Student: The target is a bacterial Ig-like domain-containing protein from Listeria monocytogenes.

Target sequence: TYTYDGVSKTNNIQVKDILTAVNAHDSEIYIGDNWNAKDNFDSAKDKDGNTVNWKDINVSENPAVDLETVGVYQVTYSYGGVSKTINLTVHPRKTSLEVHD

Starting binder: QSLSSLSAAERRRLRNNLQIVLIFARRYRIRRREGLDPSRARRLFEKFIDERGYSSEKISDLRRIFERVLRRLLQ

Co-folded model of the target and the binder:
Amino acid sequence: TYTYDGVSKTNNIQVKDILTAVNAHDSEIYIGDNWNAKDNFDSAKDKDGNTVNWKDINVSENPAVDLETVGVYQVTYSYGGVSKTINLTVHPRKTSLEVHD
Amino acid sequence: QSLSSLSAAERRRLRNNLQIVLIFARRYRIRRREGLDPSRARRLFEKFIDERGYSSEKISDLRRIFERVLRRLLQ
Repeated sequence: TYTYDGVSKTNNIQVKDILTAVNAHDSEIYIGDNWNAKDNFDSAKDKDGNTVNWKDINVSENPAVDLETVGVYQVTYSYGGVSKTINLTVHPRKTSLEVHD
Repeated sequence: QSLSSLSAAERRRLRNNLQIVLIFARRYRIRRREGLDPSRARRLFEKFIDERGYSSEKISDLRRIFERVLRRLLQ
């Protein structure tokens, strides 16, 4: 509770939590699809709870994303010492062979 | 010993960026050969990172590594 009346006051509500956060989500694509690193990113907040611009987000890929190789790629979004790792799954190309039979 | 001066996190970041540049080079056939055109390689690299939509922070790191790789390919 915060109260102010112009007299000296001990104010416990001035102790603030660190609000830094990074949010992102998994996704699945096929060989032949495009992928932007932003596709799996949702949002980030700085220590004060303000929205962080995409331009300032660190991005790391493990293994490095190869859109021509089937696999699961861990993409990590980082800001301010906080990170979120998601899975990008690249599936085999959809081919006409699946249709002909 | 320059490798021993990097933290584990810095080494992982460097490795990731190098691997991304190598994926680019393979896709666009950028390799050591007579007639390698650095201007074309740079144009293709900029298109690649633009299509990937990387953040400005990531792009800065990738450009640095790309120039090192390109320099070595031109020697």

Tutor: All structures and outcomes here come from prediction rather than measurement, so real binding may differ.

Student: What does the binder substitution Ser56Ala do?

Tutor: Predicted binding is essentially unchanged. At the start of the binder's third helix, Ser56 rests against target Lys55 and forms a backbone-to-backbone hydrogen bond with it. Alanine preserves both, so the hydroxyl seems dispensable. The starting design remains the baseline.

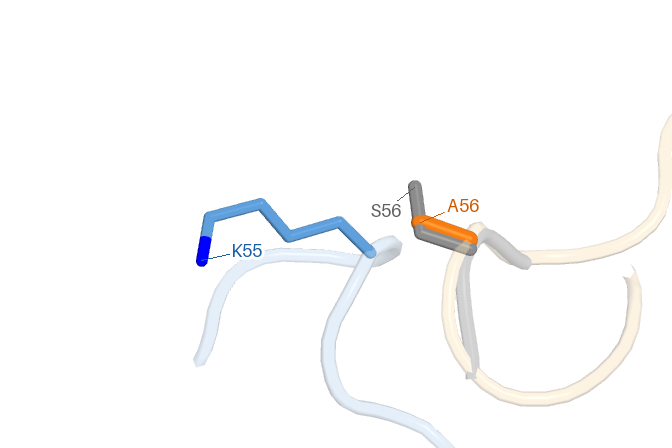
Ser56Ala beside target Lys55, with the old side chain in gray, the new one in orange and target residues in blue. Each close-up shows one of several predicted models, with close polar atoms joined by dashes; only those that persist from model to model count as bonds in the text.

Student: What about Ile23His with Glu57Arg?

Tutor: Predicted binding stays about level, and neither is kept. In the first helix, Ile23 lies against target Ala64 and Asp66; the more polar histidine trades the Ala64 contact for a hydrogen bond to the target's Val65 backbone. In the third helix, Arg57 retains glutamate's backbone bond to target Lys55 but loses contact with Asn58. Gains and losses may cancel.

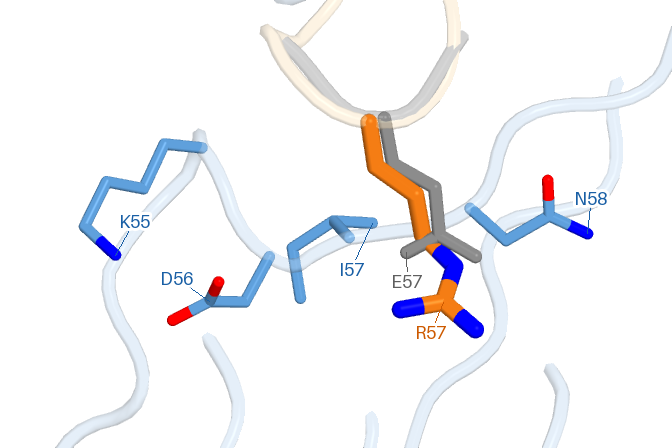
Glu57Arg with target Lys55, Asp56, Ile57 and Asn58.

Student: And Glu51Asp together with Tyr54Val?

Tutor: This is expected to be a much weaker binder, with no reliable placement on the target. Glu51, in the second helix, only grazes target Asn34, Trp35 and Asn36. Tyr54, in the following loop, lies against target Ala37 and Glu61 and hydrogen-bonds to the latter. Valine lacks its reach and hydroxyl, making that loss the likelier cause, though the pair isn't separated.

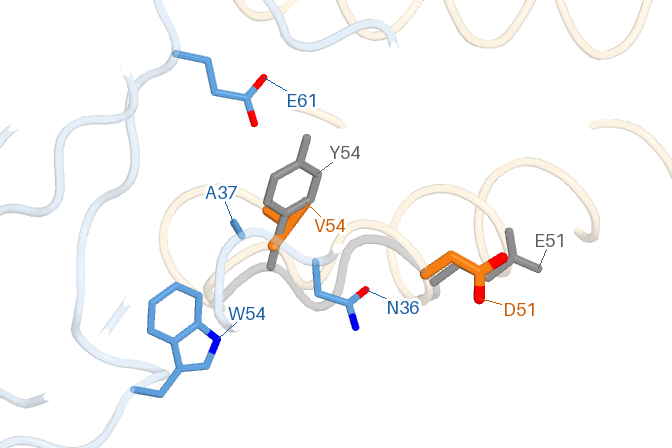
Glu51Asp and Tyr54Val with target Asn36, Ala37, Trp54 and Glu61.

Student: How does Arg52Met fare?

Tutor: Predicted binding drops sharply, and the binder's position becomes uncertain. Arg52, ending the second helix, leans on target Trp35, bonds backbone to backbone with Ala37, and hydrogen-bonds to the backbone of Val65. Methionine is also long, but lacks the charged, hydrogen-donating tip that probably secures this arrangement.

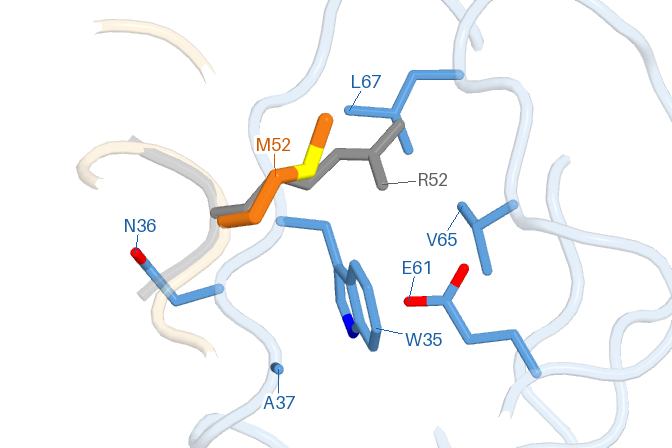
Arg52Met overlaid on the baseline pose, near target Trp35, Ala37 and Val65.

Student: Suppose the step is Gln19Gly plus Glu57Asn.

Tutor: The result is expected to be a stronger binder and becomes the baseline. Position 19, in the first helix, only brushes target Ala64 before and after. Asn57 gives up glutamate's backbone bond to target Lys55 and its contact with Asn58, merely grazing Lys55, and binder Ser56 also loosens from Lys55. These contacts don't explain the gain, and neither substitution can be credited alone.

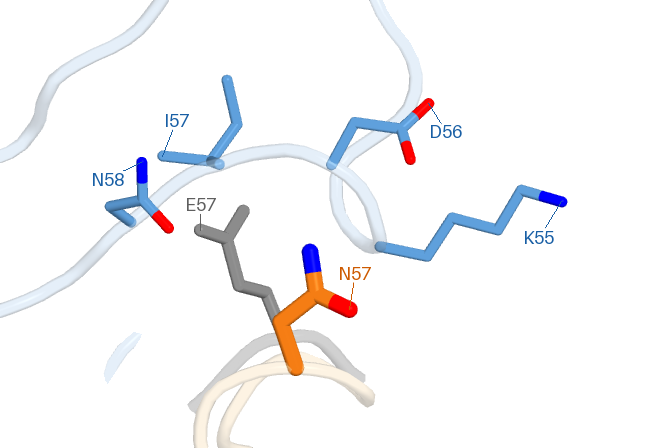
Glu57Asn with target Lys55, Asp56, Ile57 and Asn58.

Student: What happens with Arg27His and Glu51Leu?

Tutor: Predicted binding is greatly reduced, leaving no trustworthy complex. Arg27, in the first helix, just reaches target Glu68, while Glu51 skims target Trp35 and Asn36. Histidine may forfeit an attraction between opposite charges, or leucine may suit an exposed edge poorly, but such light contacts don't settle the cause.

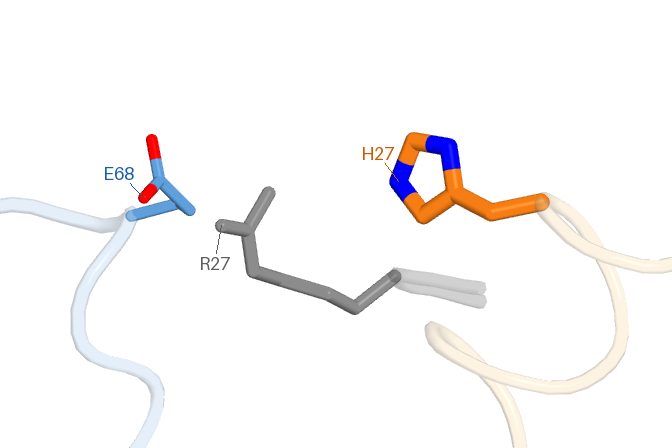
Arg27His overlaid on the baseline pose, near target Glu68.

Student: And Asn16Arg?

Tutor: It is expected to be a far weaker binder, without a dependable pose. Asn16, in the first helix, sits against target Ser60 and Glu61 and hydrogen-bonds to the Glu61 backbone. Arginine might seem a good partner for glutamate, but this site apparently needs a short side chain that fits against the strand's backbone.

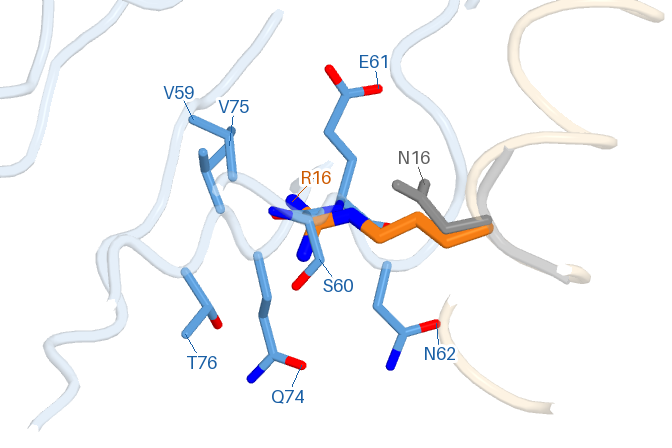
Asn16Arg overlaid on the baseline pose, near target Val59, Ser60, Glu61 and Asn62.

Student: What does Ser55Pro do?

Tutor: Predicted binding is improved, and the proline joins the baseline. In the loop before the third helix, Ser55 contacts target Trp54 and Lys55 and hydrogen-bonds to the Ile57 backbone. Proline loses that bond but nestles against all three, plus Val59. Its nonpolar ring plausibly suits this largely hydrophobic patch, and it may also stiffen the loop.

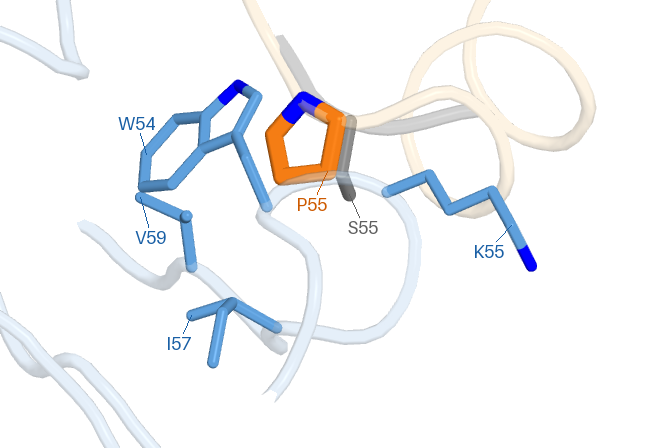
Ser55Pro with target Trp54, Lys55, Ile57 and Val59.

Student: How about Asn16Tyr combined with Arg52Phe?

Tutor: Predicted binding falls steeply, with no clear docking position. Asn16 bonds to the backbone of target Glu61, and Arg52 to that of Val65. Tyrosine is much bulkier than asparagine, and phenylalanine cannot replace arginine's hydrogen bonding, even if a ring might suit target Trp35. Both positions have already proved sensitive alone, so either could be responsible.

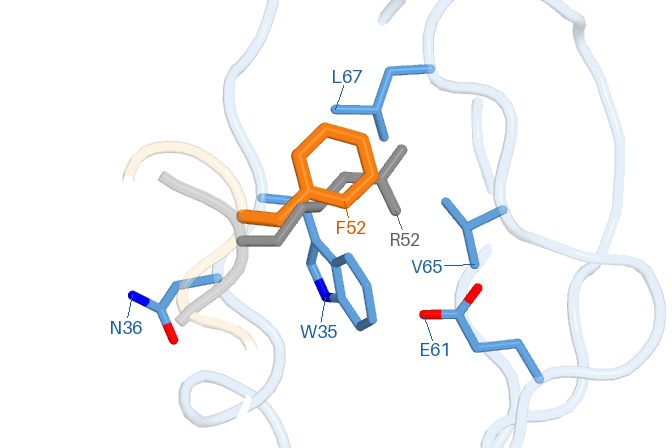
Arg52Phe overlaid on the baseline pose, near target Trp35, Glu61 and Val65.

Student: And Gly53Phe?

Tutor: A much weaker binder is expected, and its placement is unresolved. Gly53 begins the binder's loop and hydrogen-bonds through its backbone to target Trp54. Glycine allows close approach and unusual backbone angles, so a large ring probably crowds the target or distorts the turn.

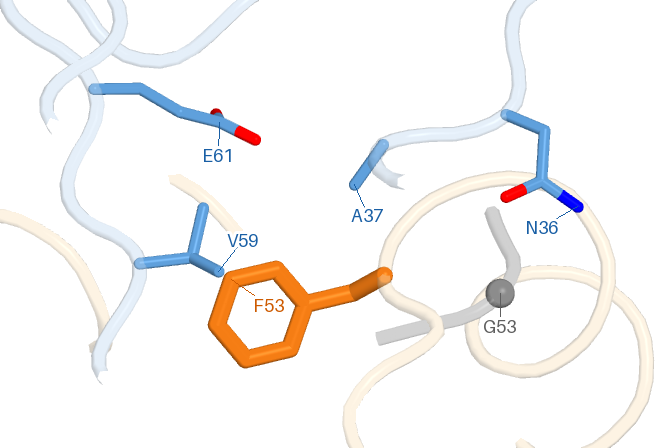
Gly53Phe overlaid on the baseline pose, near target Asn36, Ala37, Val59 and Glu61.

Student: Does Ser56Ala behave differently on the present baseline?

Tutor: Again, predicted binding hardly moves. Ser56 now only brushes target Lys55, and alanine does likewise, so there seems little to gain or lose. Serine stays.

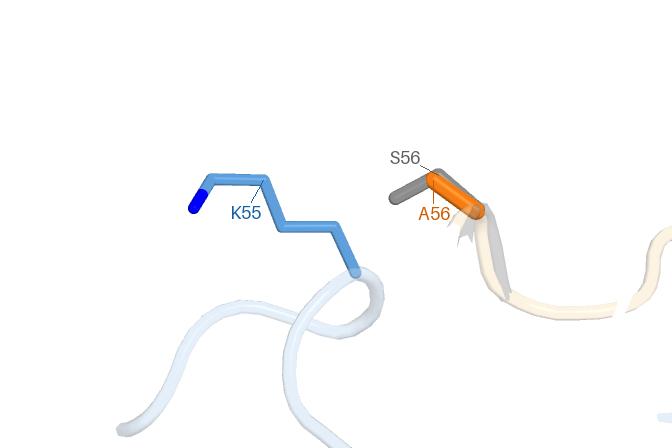
Ser56Ala beside target Lys55.

Student: What if Glu51Arg accompanies Ser56Ala?

Tutor: Predicted binding is about the same, so the baseline stands. Arg51 skims target Trp35 and Asn36 as glutamate does, adding a faint touch on Asn34, while Ala56 still grazes target Lys55. Tolerance of a charge reversal suggests that position 51 has no important charged partner.

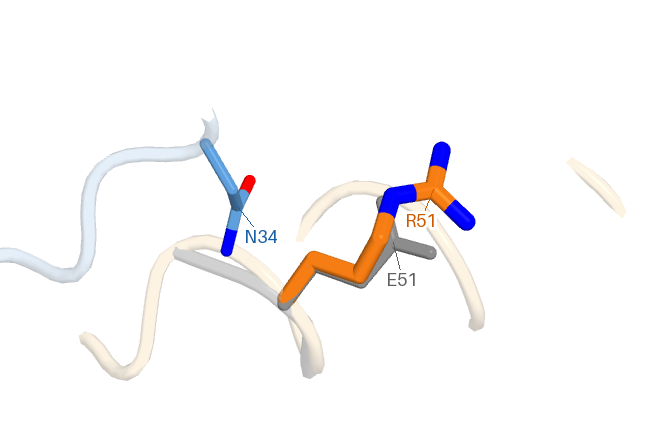
Glu51Arg beside target Asn34.

Student: And Glu51Arg with Leu14Phe?

Tutor: This pair also leaves predicted binding effectively unchanged and is not retained. Position 14, in the first helix, makes no lasting target contact with either side chain. Arg51 again lightly touches target Asn34, Trp35 and Asn36. Binder Arg52 gains some packing against target Val65, without evident benefit.

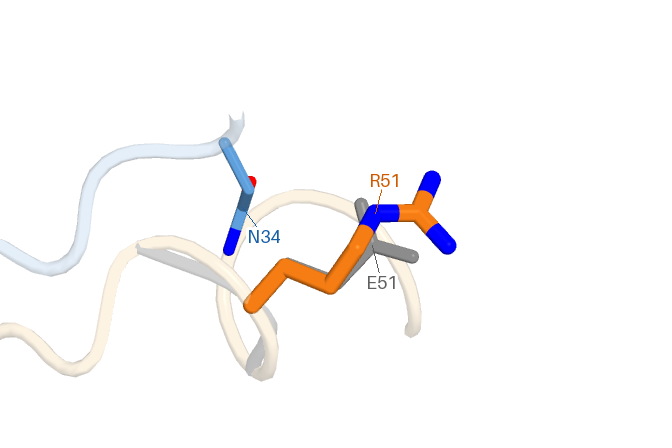
Glu51Arg beside target Asn34.

Student: What about Arg52Asp?

Tutor: Predicted binding is severely reduced, and no convincing pose emerges. Aspartate is short and negative, so it is unlikely to cover target Trp35 or donate a hydrogen bond to the Val65 backbone. Together with methionine's result, this suggests that both arginine's reach and its tip matter.

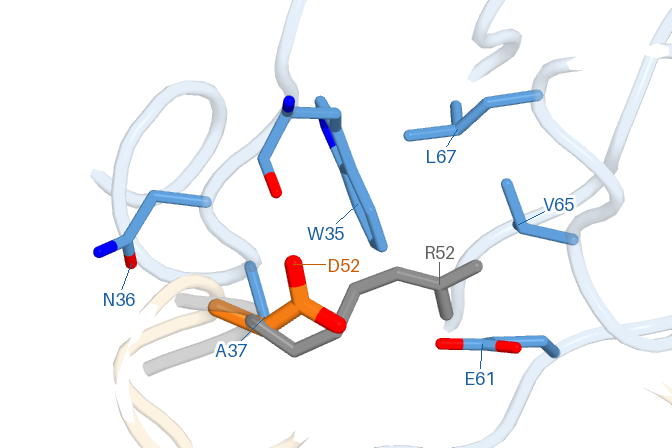
Arg52Asp overlaid on the baseline pose, near target Trp35, Ala37, Glu61 and Val65.

Student: How does Ile23Val compare?

Tutor: It is expected to bind about as well as the baseline, which keeps isoleucine. Valine maintains the contacts with target Ala64 and Asp66 and adds Val65. A slightly smaller branched side chain apparently serves this loop equally well.

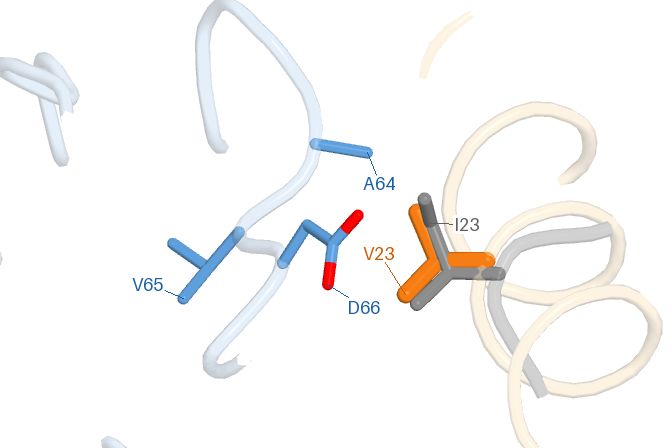
Ile23Val with target Ala64, Val65 and Asp66.

Student: And Ala25Phe?

Tutor: There is no appreciable change in predicted binding, so alanine remains. Neither residue at this first-helix position contacts the target consistently. Neighbouring binder Arg26 gains a salt bridge to target Asp66, but that brings no clear advantage.

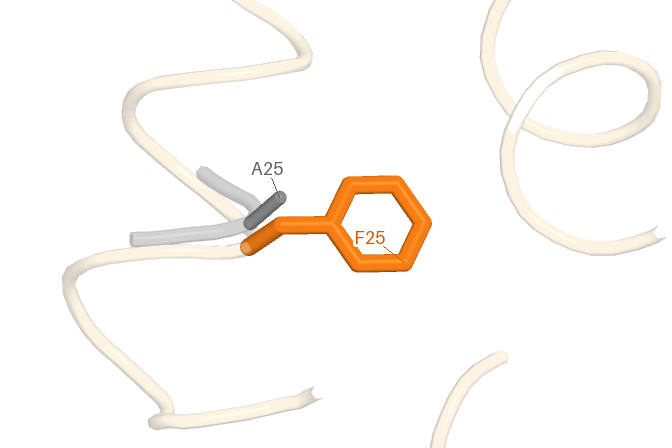
Ala25Phe, with no target residue close enough to be drawn.

Student: Which design comes out best overall?

Tutor: The one carrying Gln19Gly, Glu57Asn and Ser55Pro, which is expected to be a much stronger binder than the start and has a confidently predicted interface.

Final binder: QSLSSLSAAERRRLRNNLGIVLIFARRYRIRRREGLDPSRARRLFEKFIDERGYPSNKISDLRRIFERVLRRLLQ

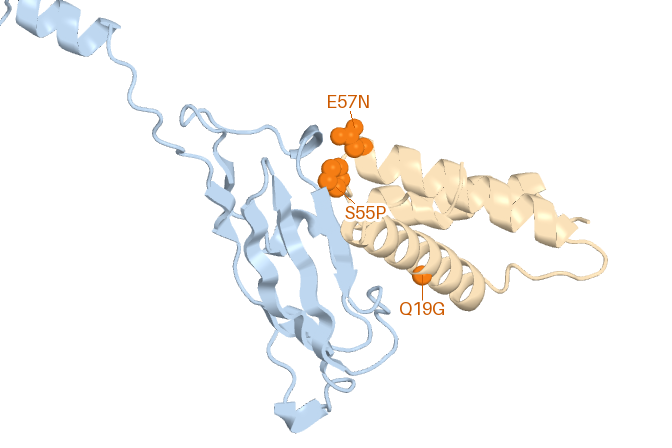
The whole final complex, with the target pale blue, the binder pale orange and side chains differing from the start as orange spheres.

Student: So what does this target want from a binder?

Tutor: The predictions favor a close fit from binder positions 52 to 55: arginine spanning target Trp35 and the Val65 backbone, glycine beside target Trp54, tyrosine bonding to target Glu61, and proline against the Trp54, Ile57 and Val59 patch. The tyrosine's support comes only from its contacts and a paired substitution.

They also favor a short, polar asparagine at binder position 16 for the target's Glu61 backbone, and isoleucine or valine at 23 against target Ala64 and Asp66. Binder Ile20 contacts target Glu61, and binder Lys58 bonds to the target's Val59 backbone, though neither is varied. Gly19 and Asn57 are favored as a pair.

Binder positions 14, 25 and 56 appear tolerant, and 51 accepts either glutamate or arginine. The predictions argue against bulk at 16 or 53 and against replacing Arg52, and they suggest caution about shrinking Tyr54 or combining His27 with Leu51.